The target was a response regulator transcription factor from Actinomycetes, possibly a single domain of it.

Target sequence: MAITSGYRRDPGPTPVAGGIHPRSDAEALTERELDGLRLIGRGATNTEIGQELYISEGTVKTHVGRIFSKLGLRDRAAAVVFAFDHGLVRPES

Starting antibody Fv, numbered sequentially along each chain: VH: QVQLVQSGAEVRKPGASVTVSCKTSGYTFTSYSIVWVRQAPGQGLEWMGVINVKKNTKYFAQKFKGRVTLTRDTSTSTVFMELSSLRSDDTAIYYCARLTKIYYDGDPFFIIDFWGQGTLVTVSS VL: DIVMTQSPLSLPVTPGEAASISCRSSQSLVNSNGTTYLDWYLQKPGQSPQLLIYLLSNRYTGVPHRFSGSGSGTEFTLKISRVEAEDVGVYYCMQSLDLFTFGQGTKVEIK

Backbone model:
């Protein structure tokens, strides 16, 4: 009866090898973009992301834009929600 | 007074692994990252990877992913680079170097300001 | 990945004359704040590399004023206004916009 969020079988994504999107046809995130999304989900600023990943802040903005485009996210708040909903981050311990 | 002192030359056979150490002094070890750069005989510089000493996070050039391991020991202020599955074209001088954050117009940037003396690794059959 | 290409690869020079080394990147190295993430390194014979120029045109501590850097978003130049014998070695450009990538190097030698 209970529906597990992020793992449900509606036309949305599945966490198995089939990817998060119904089709992995959205350009999959690069390893660096995924690193950026995890940091966004932990509340990092663009400056903090750049320092952590050894990239310029301008490059961070480009990566963030690509993350949003590839995942269909409207803004940063949506990206934070996405990261938690898909198990990419957890409460910091 | 900042120094990065590397371990001595190594000889290995193909298929083996090698570890190069980089002992630092003259600065606060955990406040800086360390990069690794190699140089094959007669060739140019090739960046291999970086370790954030404080956070113990690492990033690598694509060419070296899966073969390079970076570790550090904060008690001895030492960073280690291990290269596995050695091939003859891994013969090179391996450098560690300090990555320093500087600010320009309020924005942070990274430069490589101090280098170790280099460690020759020879891979021969 | 950002590709860095240097020319020439070998540059014989006469002491007292000017020298010019070119570097090109596969994409713009200009950040949104207008800063260009291009550095220059010198490796003298038998030595470890040393930083000369950071962020396009800034001389590192102790670097003589005869060294200058300039360029655009994808094309960069290191100039040595009057080459001295101690300037021999291999010069590398490096991008630091996204991780780190060196050019192939330019070997400067006295002819």
């Amino acid at each position: 009866m209970a529906i597990t969020s992020g793992y449900r079988r509606d036309p949305g994504p599945t966490p198995v090898a089939g990817g998060i999107h119904p089709r992995s046809d959205a350009e999959a995130l690069t390893e660096r973009e995924l690193d950026g999304l995890r940091l966004i989900g932990r509340g990092a600023t663009n400056t903090e992301i750049g320092q952590e990943l050894y990239i310029s802040e301008g490059t961070v903005k480009t990566h963030v834009g690509r993350i949003f485009s590839k995942l269909g996210l409207r803004d940063r708040a949506a990206a934070v929600v996405f990261a938690f909903d898909h198990g990419l981050v957890r409460p910091e311990s | 007074q900042v120094q990065l002192v590397q371990s001595g030359a190594e000889v290995r056979k193909p298929g083996a692994s090698v570890t190069v150490s980089c002992k630092t002094s003259g600065y606060t070890f955990t406040s800086y990252s360390i990069v690794w750069v190699r140089q094959a005989p007669g060739q140019g510089l090739e960046w291999m990877g970086v370790i954030n000493v404080k956070k113990n996070t690492k990033y690598f050039a694509q060419k070296f992913k899966g073969r390079v391991t970076l570790t550090r020991d904060t008690s001895t202020s030492t960073v280690f680079m291990e290269l596995s599955s050695l091939r003859s074209d891994d013969t090179a001088i391996y450098y560690c170097a300090r990555l320093t954050k500087i600010y320009y117009d309020g924005d942070p940037f990274f430069i490589i300001d101090f280098w170790g003396q280099g460690t020759l690794v020879t891979v021969s059959s | 990945d950002i590709v860095m290409t240097q020319s020439p690869l070998s540059l014989p020079v006469t002491p007292g004359e000017a020298a010019s080394i070119s570097c090109r990147s596969s994409q713009s190295l200009v950040n949104s704040n207008g800063t260009t993430y291009l550095d220059w390194y010198l490796q003298k014979p038998g030595q470890s590399p040393q930083l000369l120029i950071y962020l396009l045109s800034n001389r590192y501590t102790g670097v003589p004023h005869r060294f200058s850097g300039s360029g655009s978003g994808t094309e960069f130049t290191l100039k040595i206004s009057r080459v001295e014998a101690e300037d021999v070695g291999v010069y590398y450009c490096m991008q630091s916009l996204d991780l780190f990538t060196f050019g192939q190097g330019t070997k400067v030698e006295i002819k």

All structures and binding outcomes here were computed predictions, and none came from an assay.

The heavy-chain K101S mutant, in CDR-H3, was predicted to bind less well than the parent. K101 had hydrogen-bonded to target Q51, and serine was probably too short to do so. The mutant could not be placed reliably on the target, and lysine stayed.

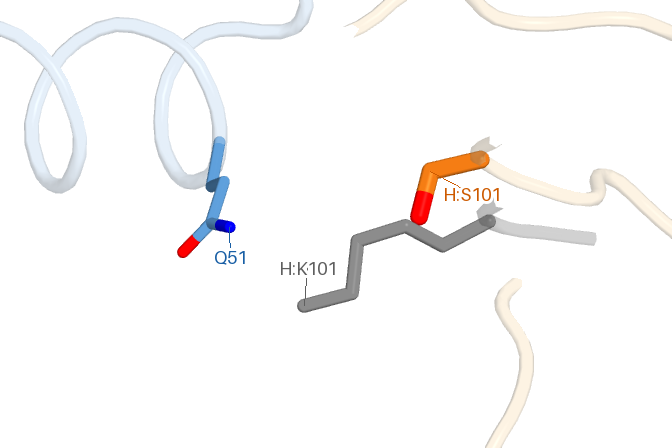
Heavy-chain K101S beside target Q51, with the old side chain gray, the new one orange and target residues blue. In every panel, a dashed line is a polar contact in that particular model; a bond that most other predictions lack is treated as absent in the text.

Light-chain Y37I, in CDR-L1, moved predicted binding upward. Tyrosine had rested against target S56, whereas isoleucine made no lasting contact, and light-chain N31 lost contacts with target S56 and G58. However, heavy-chain Y59 gained contacts with target R32 and D35, and heavy-chain K55 packed against target E52. Removing the ring may have let the antibody settle differently. This mutant became the parent.

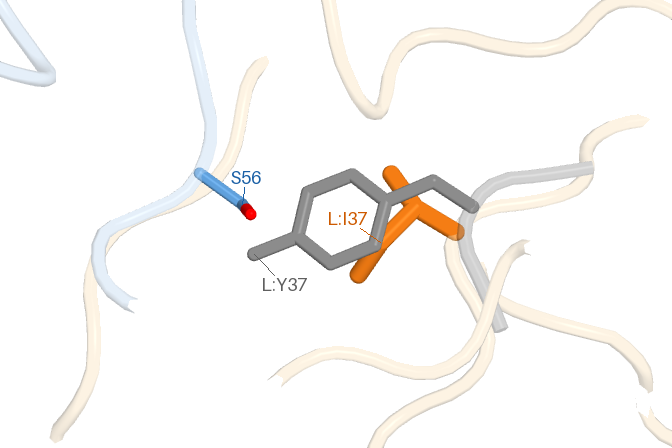
Light-chain Y37I beside target S56.

With light-chain N31L, the antibody was expected to be an essentially unchanged partner. Asparagine now only grazed target S56, and leucine likewise brushed S56 and G58, so little was lost or gained. The substitution was not kept.

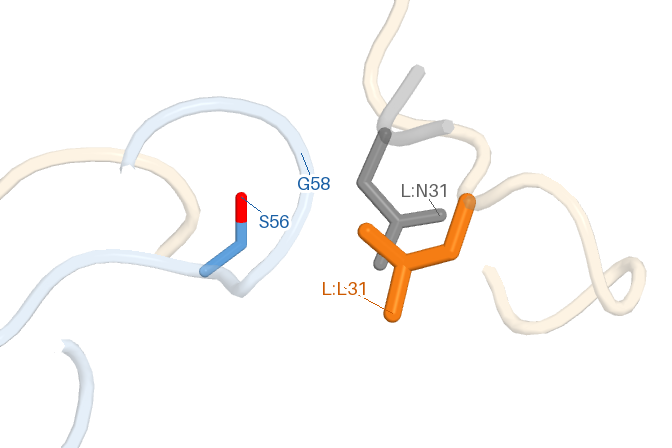
Light-chain N31L with target S56 and G58.

Heavy-chain K55N, in CDR-H2, was modelled as a looser binder than the parent. Packing and a salt bridge with target E52 gave way to a hydrogen bond, and heavy-chain P108 came away from target Q51. A long, positive side chain apparently suited the glutamate better than a short amide, and K55 remained.

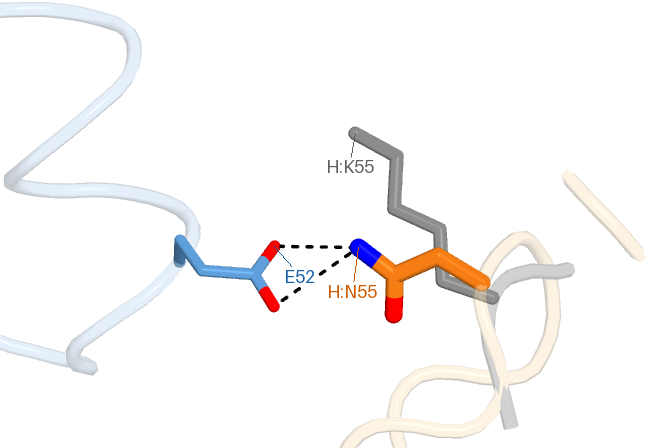
Heavy-chain K55N beside target E52.

For light-chain S32L, in CDR-L1, the model gave impaired binding. Serine had skimmed target G58, while leucine reached target K61. Light-chain L99 gained packing with target Y54, but heavy-chain Y59 lost target R32 and D35, and heavy-chain P108 lost target T47. The added bulk may have nudged the antibody off better contacts, and the mutant was dropped.

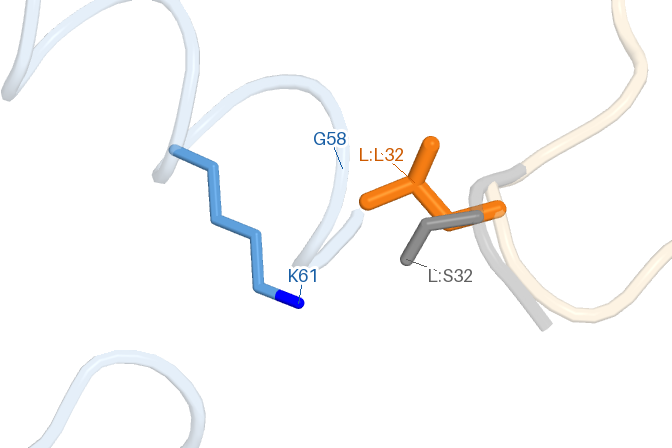
Light-chain S32L with target G58 and K61.

Heavy-chain N52D together with light-chain L99K left predicted binding about level. D52 brought a negative charge close to target E52, which asparagine had hardly touched. K99 kept the backbone hydrogen bond to target Y54 but lost leucine's packing against target R32. New hydrogen bonds to target Q51, S56 and E57 may have offset these and other losses. The two effects could not be separated, and neither substitution was kept.

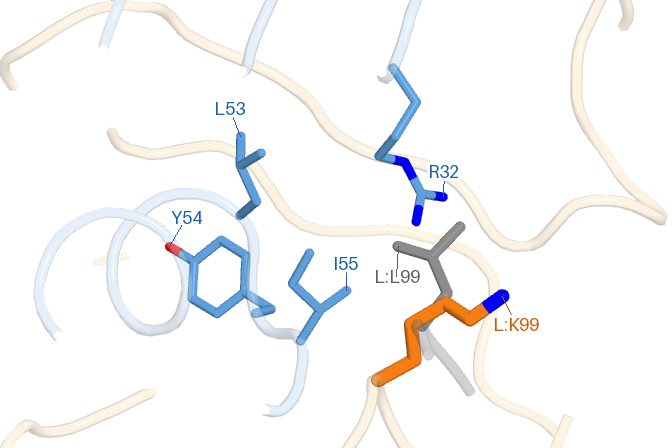
Light-chain L99K with target R32, L53, Y54 and I55.

Light-chain F100Y, in CDR-L3, was expected to make a much looser partner. Phenylalanine had packed against target Y54, and with tyrosine no dependable binding mode emerged. The site may have had no room for a hydroxyl, or no way to satisfy it. The parent stood.

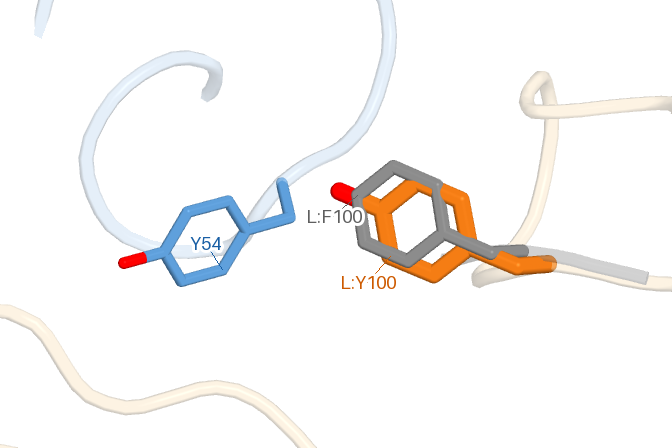
Light-chain F100Y, overlaid on the parent's pose, beside target Y54.

Light-chain F100D was also predicted to bind far more weakly, again without a reliable pose. Aspartate removed the ring that had met target Y54 and put a charge in its place. Both replacements added polarity, suggesting a need for a nonpolar surface here, and F100 was retained.

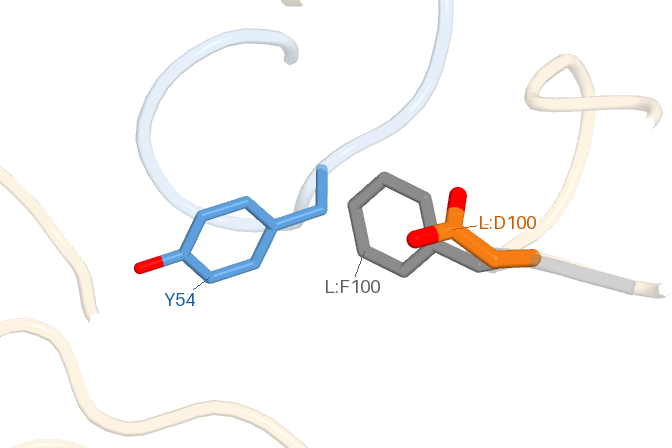
Light-chain F100D, overlaid on the parent's pose, beside target Y54.

For heavy-chain P108H, in CDR-H3, the model gave improved binding. Proline had lain against target T47 and Q51. Histidine packed against target G50, Q51, S56 and E57 and hydrogen-bonded to the I55 backbone, while neighbouring heavy-chain D107 gained contacts with target S56 and E57. A ring that could also hydrogen-bond seemed to suit this polar surface, outweighing two lost CDR-L3 backbone bonds and the contact of heavy-chain F110 with target Q51. This mutant became the parent.

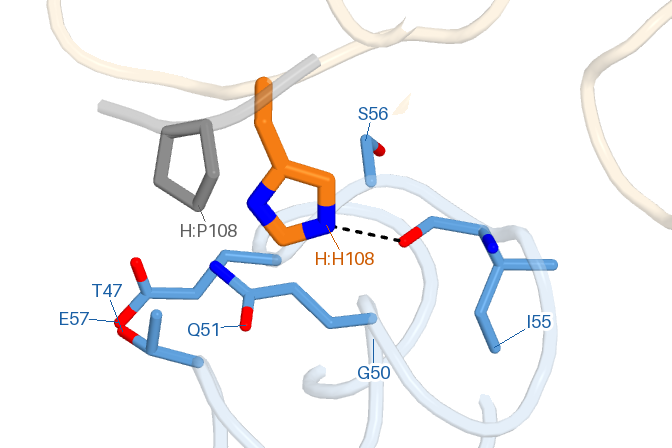
Heavy-chain P108H with target T47, G50, Q51, I55, S56 and E57.

Heavy-chain T57G, in CDR-H2, sent predicted binding sharply downward. Threonine had only grazed target E52, so its contacts did not explain why the mutant lacked a credible pose. Glycine may have made the loop too flexible, and T57 stayed.

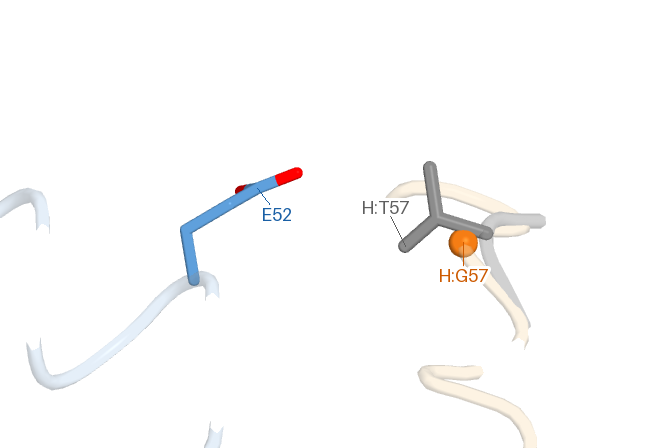
Heavy-chain T57G, overlaid on the parent's pose, near target E52.

With light-chain D98T, in CDR-L3, the target was expected to find the antibody a far looser partner. Aspartate had formed a salt bridge with target R32, hydrogen-bonded to H63 and packed against I55. Neutral threonine scarcely reached R32 or I55, and its light-chain neighbours L97 and L99 lost contacts too. The carboxylate probably anchored this loop, and it was retained.

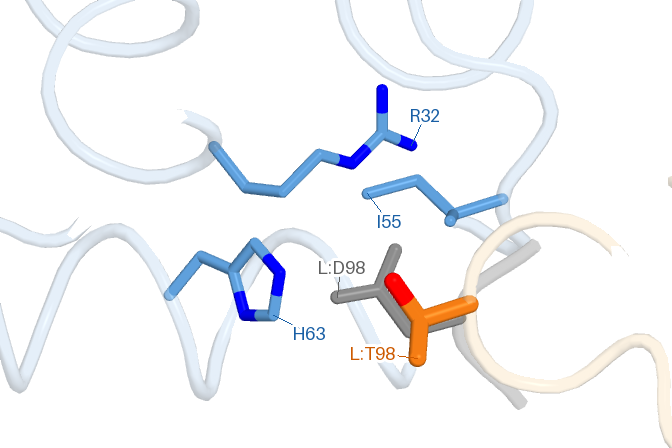
Light-chain D98T with target R32, I55 and H63.

Heavy-chain H108F combined with light-chain L99G was modelled as much weaker than the parent. Histidine's contacts along target G50 to E57 disappeared, as did leucine's packing against target R32 and Y54. Neither new residue held a contact, the pose shifted, and light-chain hydrogen bonds to target G58, T59 and K61 were lost. Either substitution could have been responsible, and both were discarded.

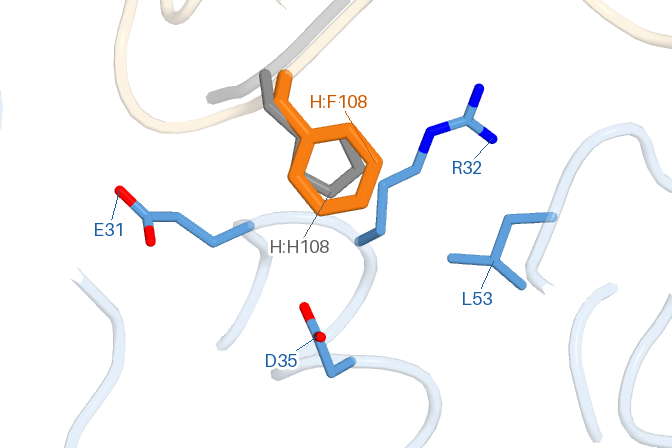
Heavy-chain H108F, with the old binder laid onto the new pose, and target E31, R32, D35 and L53.

For heavy-chain F110W with light-chain N31D, the model gave stronger binding. Tryptophan kept phenylalanine's packing against target Y54 and I55 and extended it to G50 and Q51. Aspartate, like asparagine in this parent, hydrogen-bonded to target S56 and lay against G58, while light-chain L97 lost its bond to target T59. The larger ring was a plausible source of the gain, but neither substitution was tried alone. Both were carried forward.

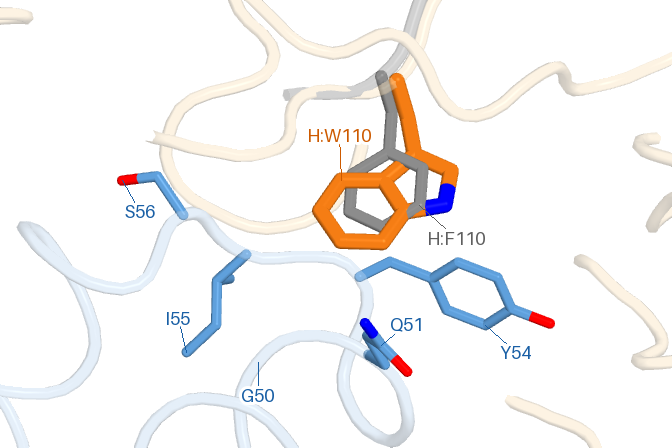
Heavy-chain F110W with target G50, Q51, Y54, I55 and S56.

Heavy-chain I51N, in CDR-H2, made no clear difference to predicted binding. Both residues made only glancing contact with target Y54, which may explain the tolerance, although heavy-chain N52 lost its backbone hydrogen bond to that tyrosine. The parent was kept.

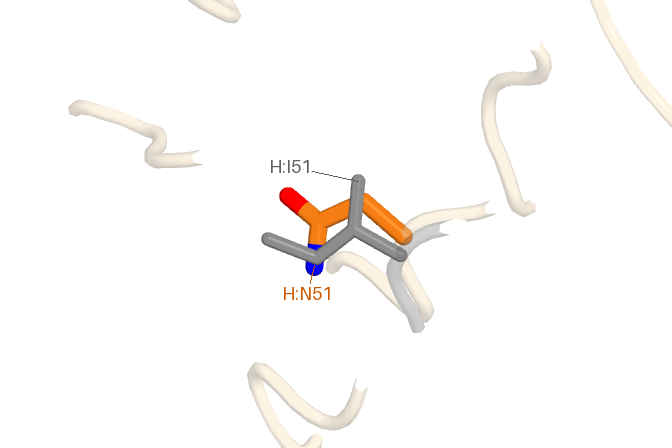
Heavy-chain I51N, with no target residue close enough to be drawn.

Heavy-chain F109Y, in CDR-H3, was expected to make a looser partner. Both rings packed against target S56, so the contacts offered no explanation. The hydroxyl may have been costly to bury, and F109 remained.

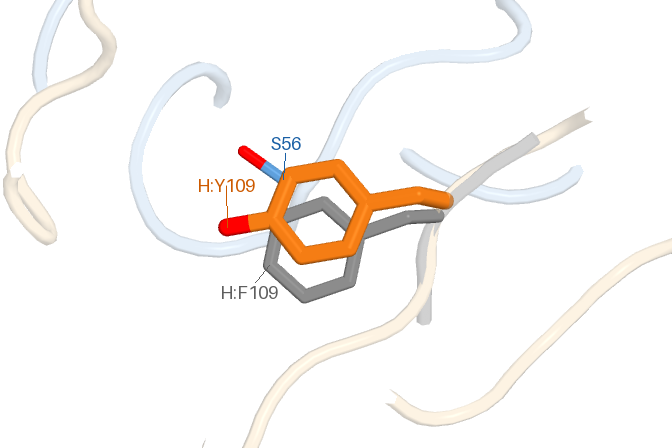
Heavy-chain F109Y beside target S56.

Light-chain D31Y was predicted to bind far less well than the parent. Aspartate had hydrogen-bonded to target S56 and packed against G58, whereas the tyrosine mutant had no trustworthy pose. Since leucine had been tolerated here in an earlier parent, the ring's size was a likelier cause than the lost polar contact alone. D31 stayed.

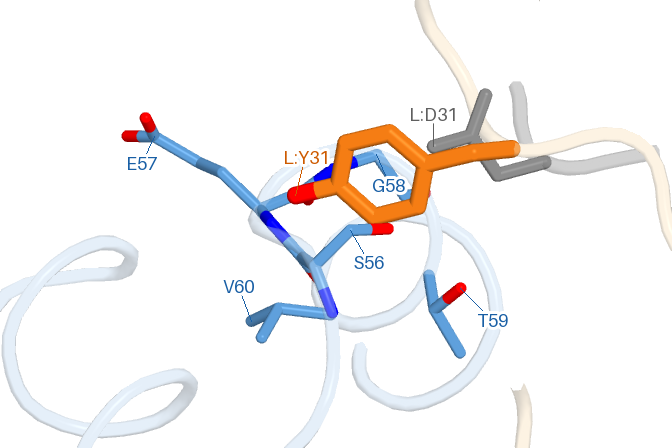
Light-chain D31Y, overlaid on the parent's pose, with target S56, E57, G58, T59 and V60.

The best design carried heavy-chain P108H and F110W and light-chain N31D and Y37I. It was predicted to bind far better than the starting antibody, with moderate confidence in the modelled interface.

Final sequences: VH: QVQLVQSGAEVRKPGASVTVSCKTSGYTFTSYSIVWVRQAPGQGLEWMGVINVKKNTKYFAQKFKGRVTLTRDTSTSTVFMELSSLRSDDTAIYYCARLTKIYYDGDHFWIIDFWGQGTLVTVSS VL: DIVMTQSPLSLPVTPGEAASISCRSSQSLVDSNGTTILDWYLQKPGQSPQLLIYLLSNRYTGVPHRFSGSGSGTEFTLKISRVEAEDVGVYYCMQSLDLFTFGQGTKVEIK

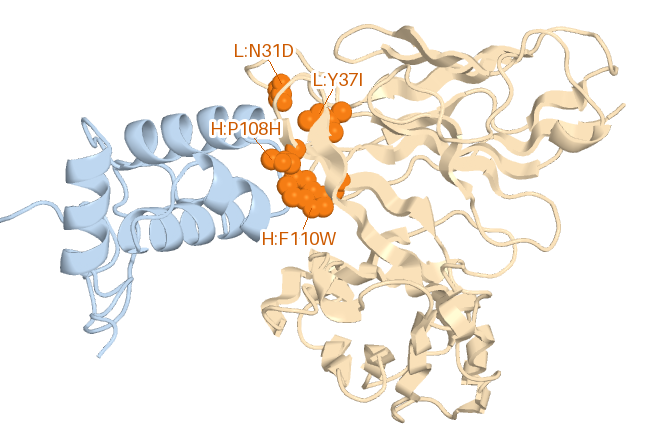
The final complex, with the target pale blue, the binder pale orange and side chains that differ from the start shown as orange spheres.

Overall, the predictions favored a binder that surrounded the target's Y54–S56 loop and paired with the charges on nearby helices. Target Y54 was the hub, met by heavy-chain S33, V50, N52, Y59, L99 and W110, largely through nonpolar packing. Light-chain position 100 favored phenylalanine, although it was not among the final model's contacts. The same held for histidine at heavy-chain 108, which had spanned target G50 to E57 when introduced.

The favored charge pairs were light-chain D98 with target R32 and heavy-chain K55 with target E52; heavy-chain K65 also paired with target E31 but was never varied. Near target S56 and G58, the models preferred modestly sized side chains at light-chain 31 and 32, and isoleucine over tyrosine at light-chain 37. They disfavored removing the charge at light-chain 98 or heavy-chain 55 or 101, adding a hydroxyl to light-chain F100 or heavy-chain F109, placing glycine at heavy-chain 57, and crowding CDR-L1 with larger side chains.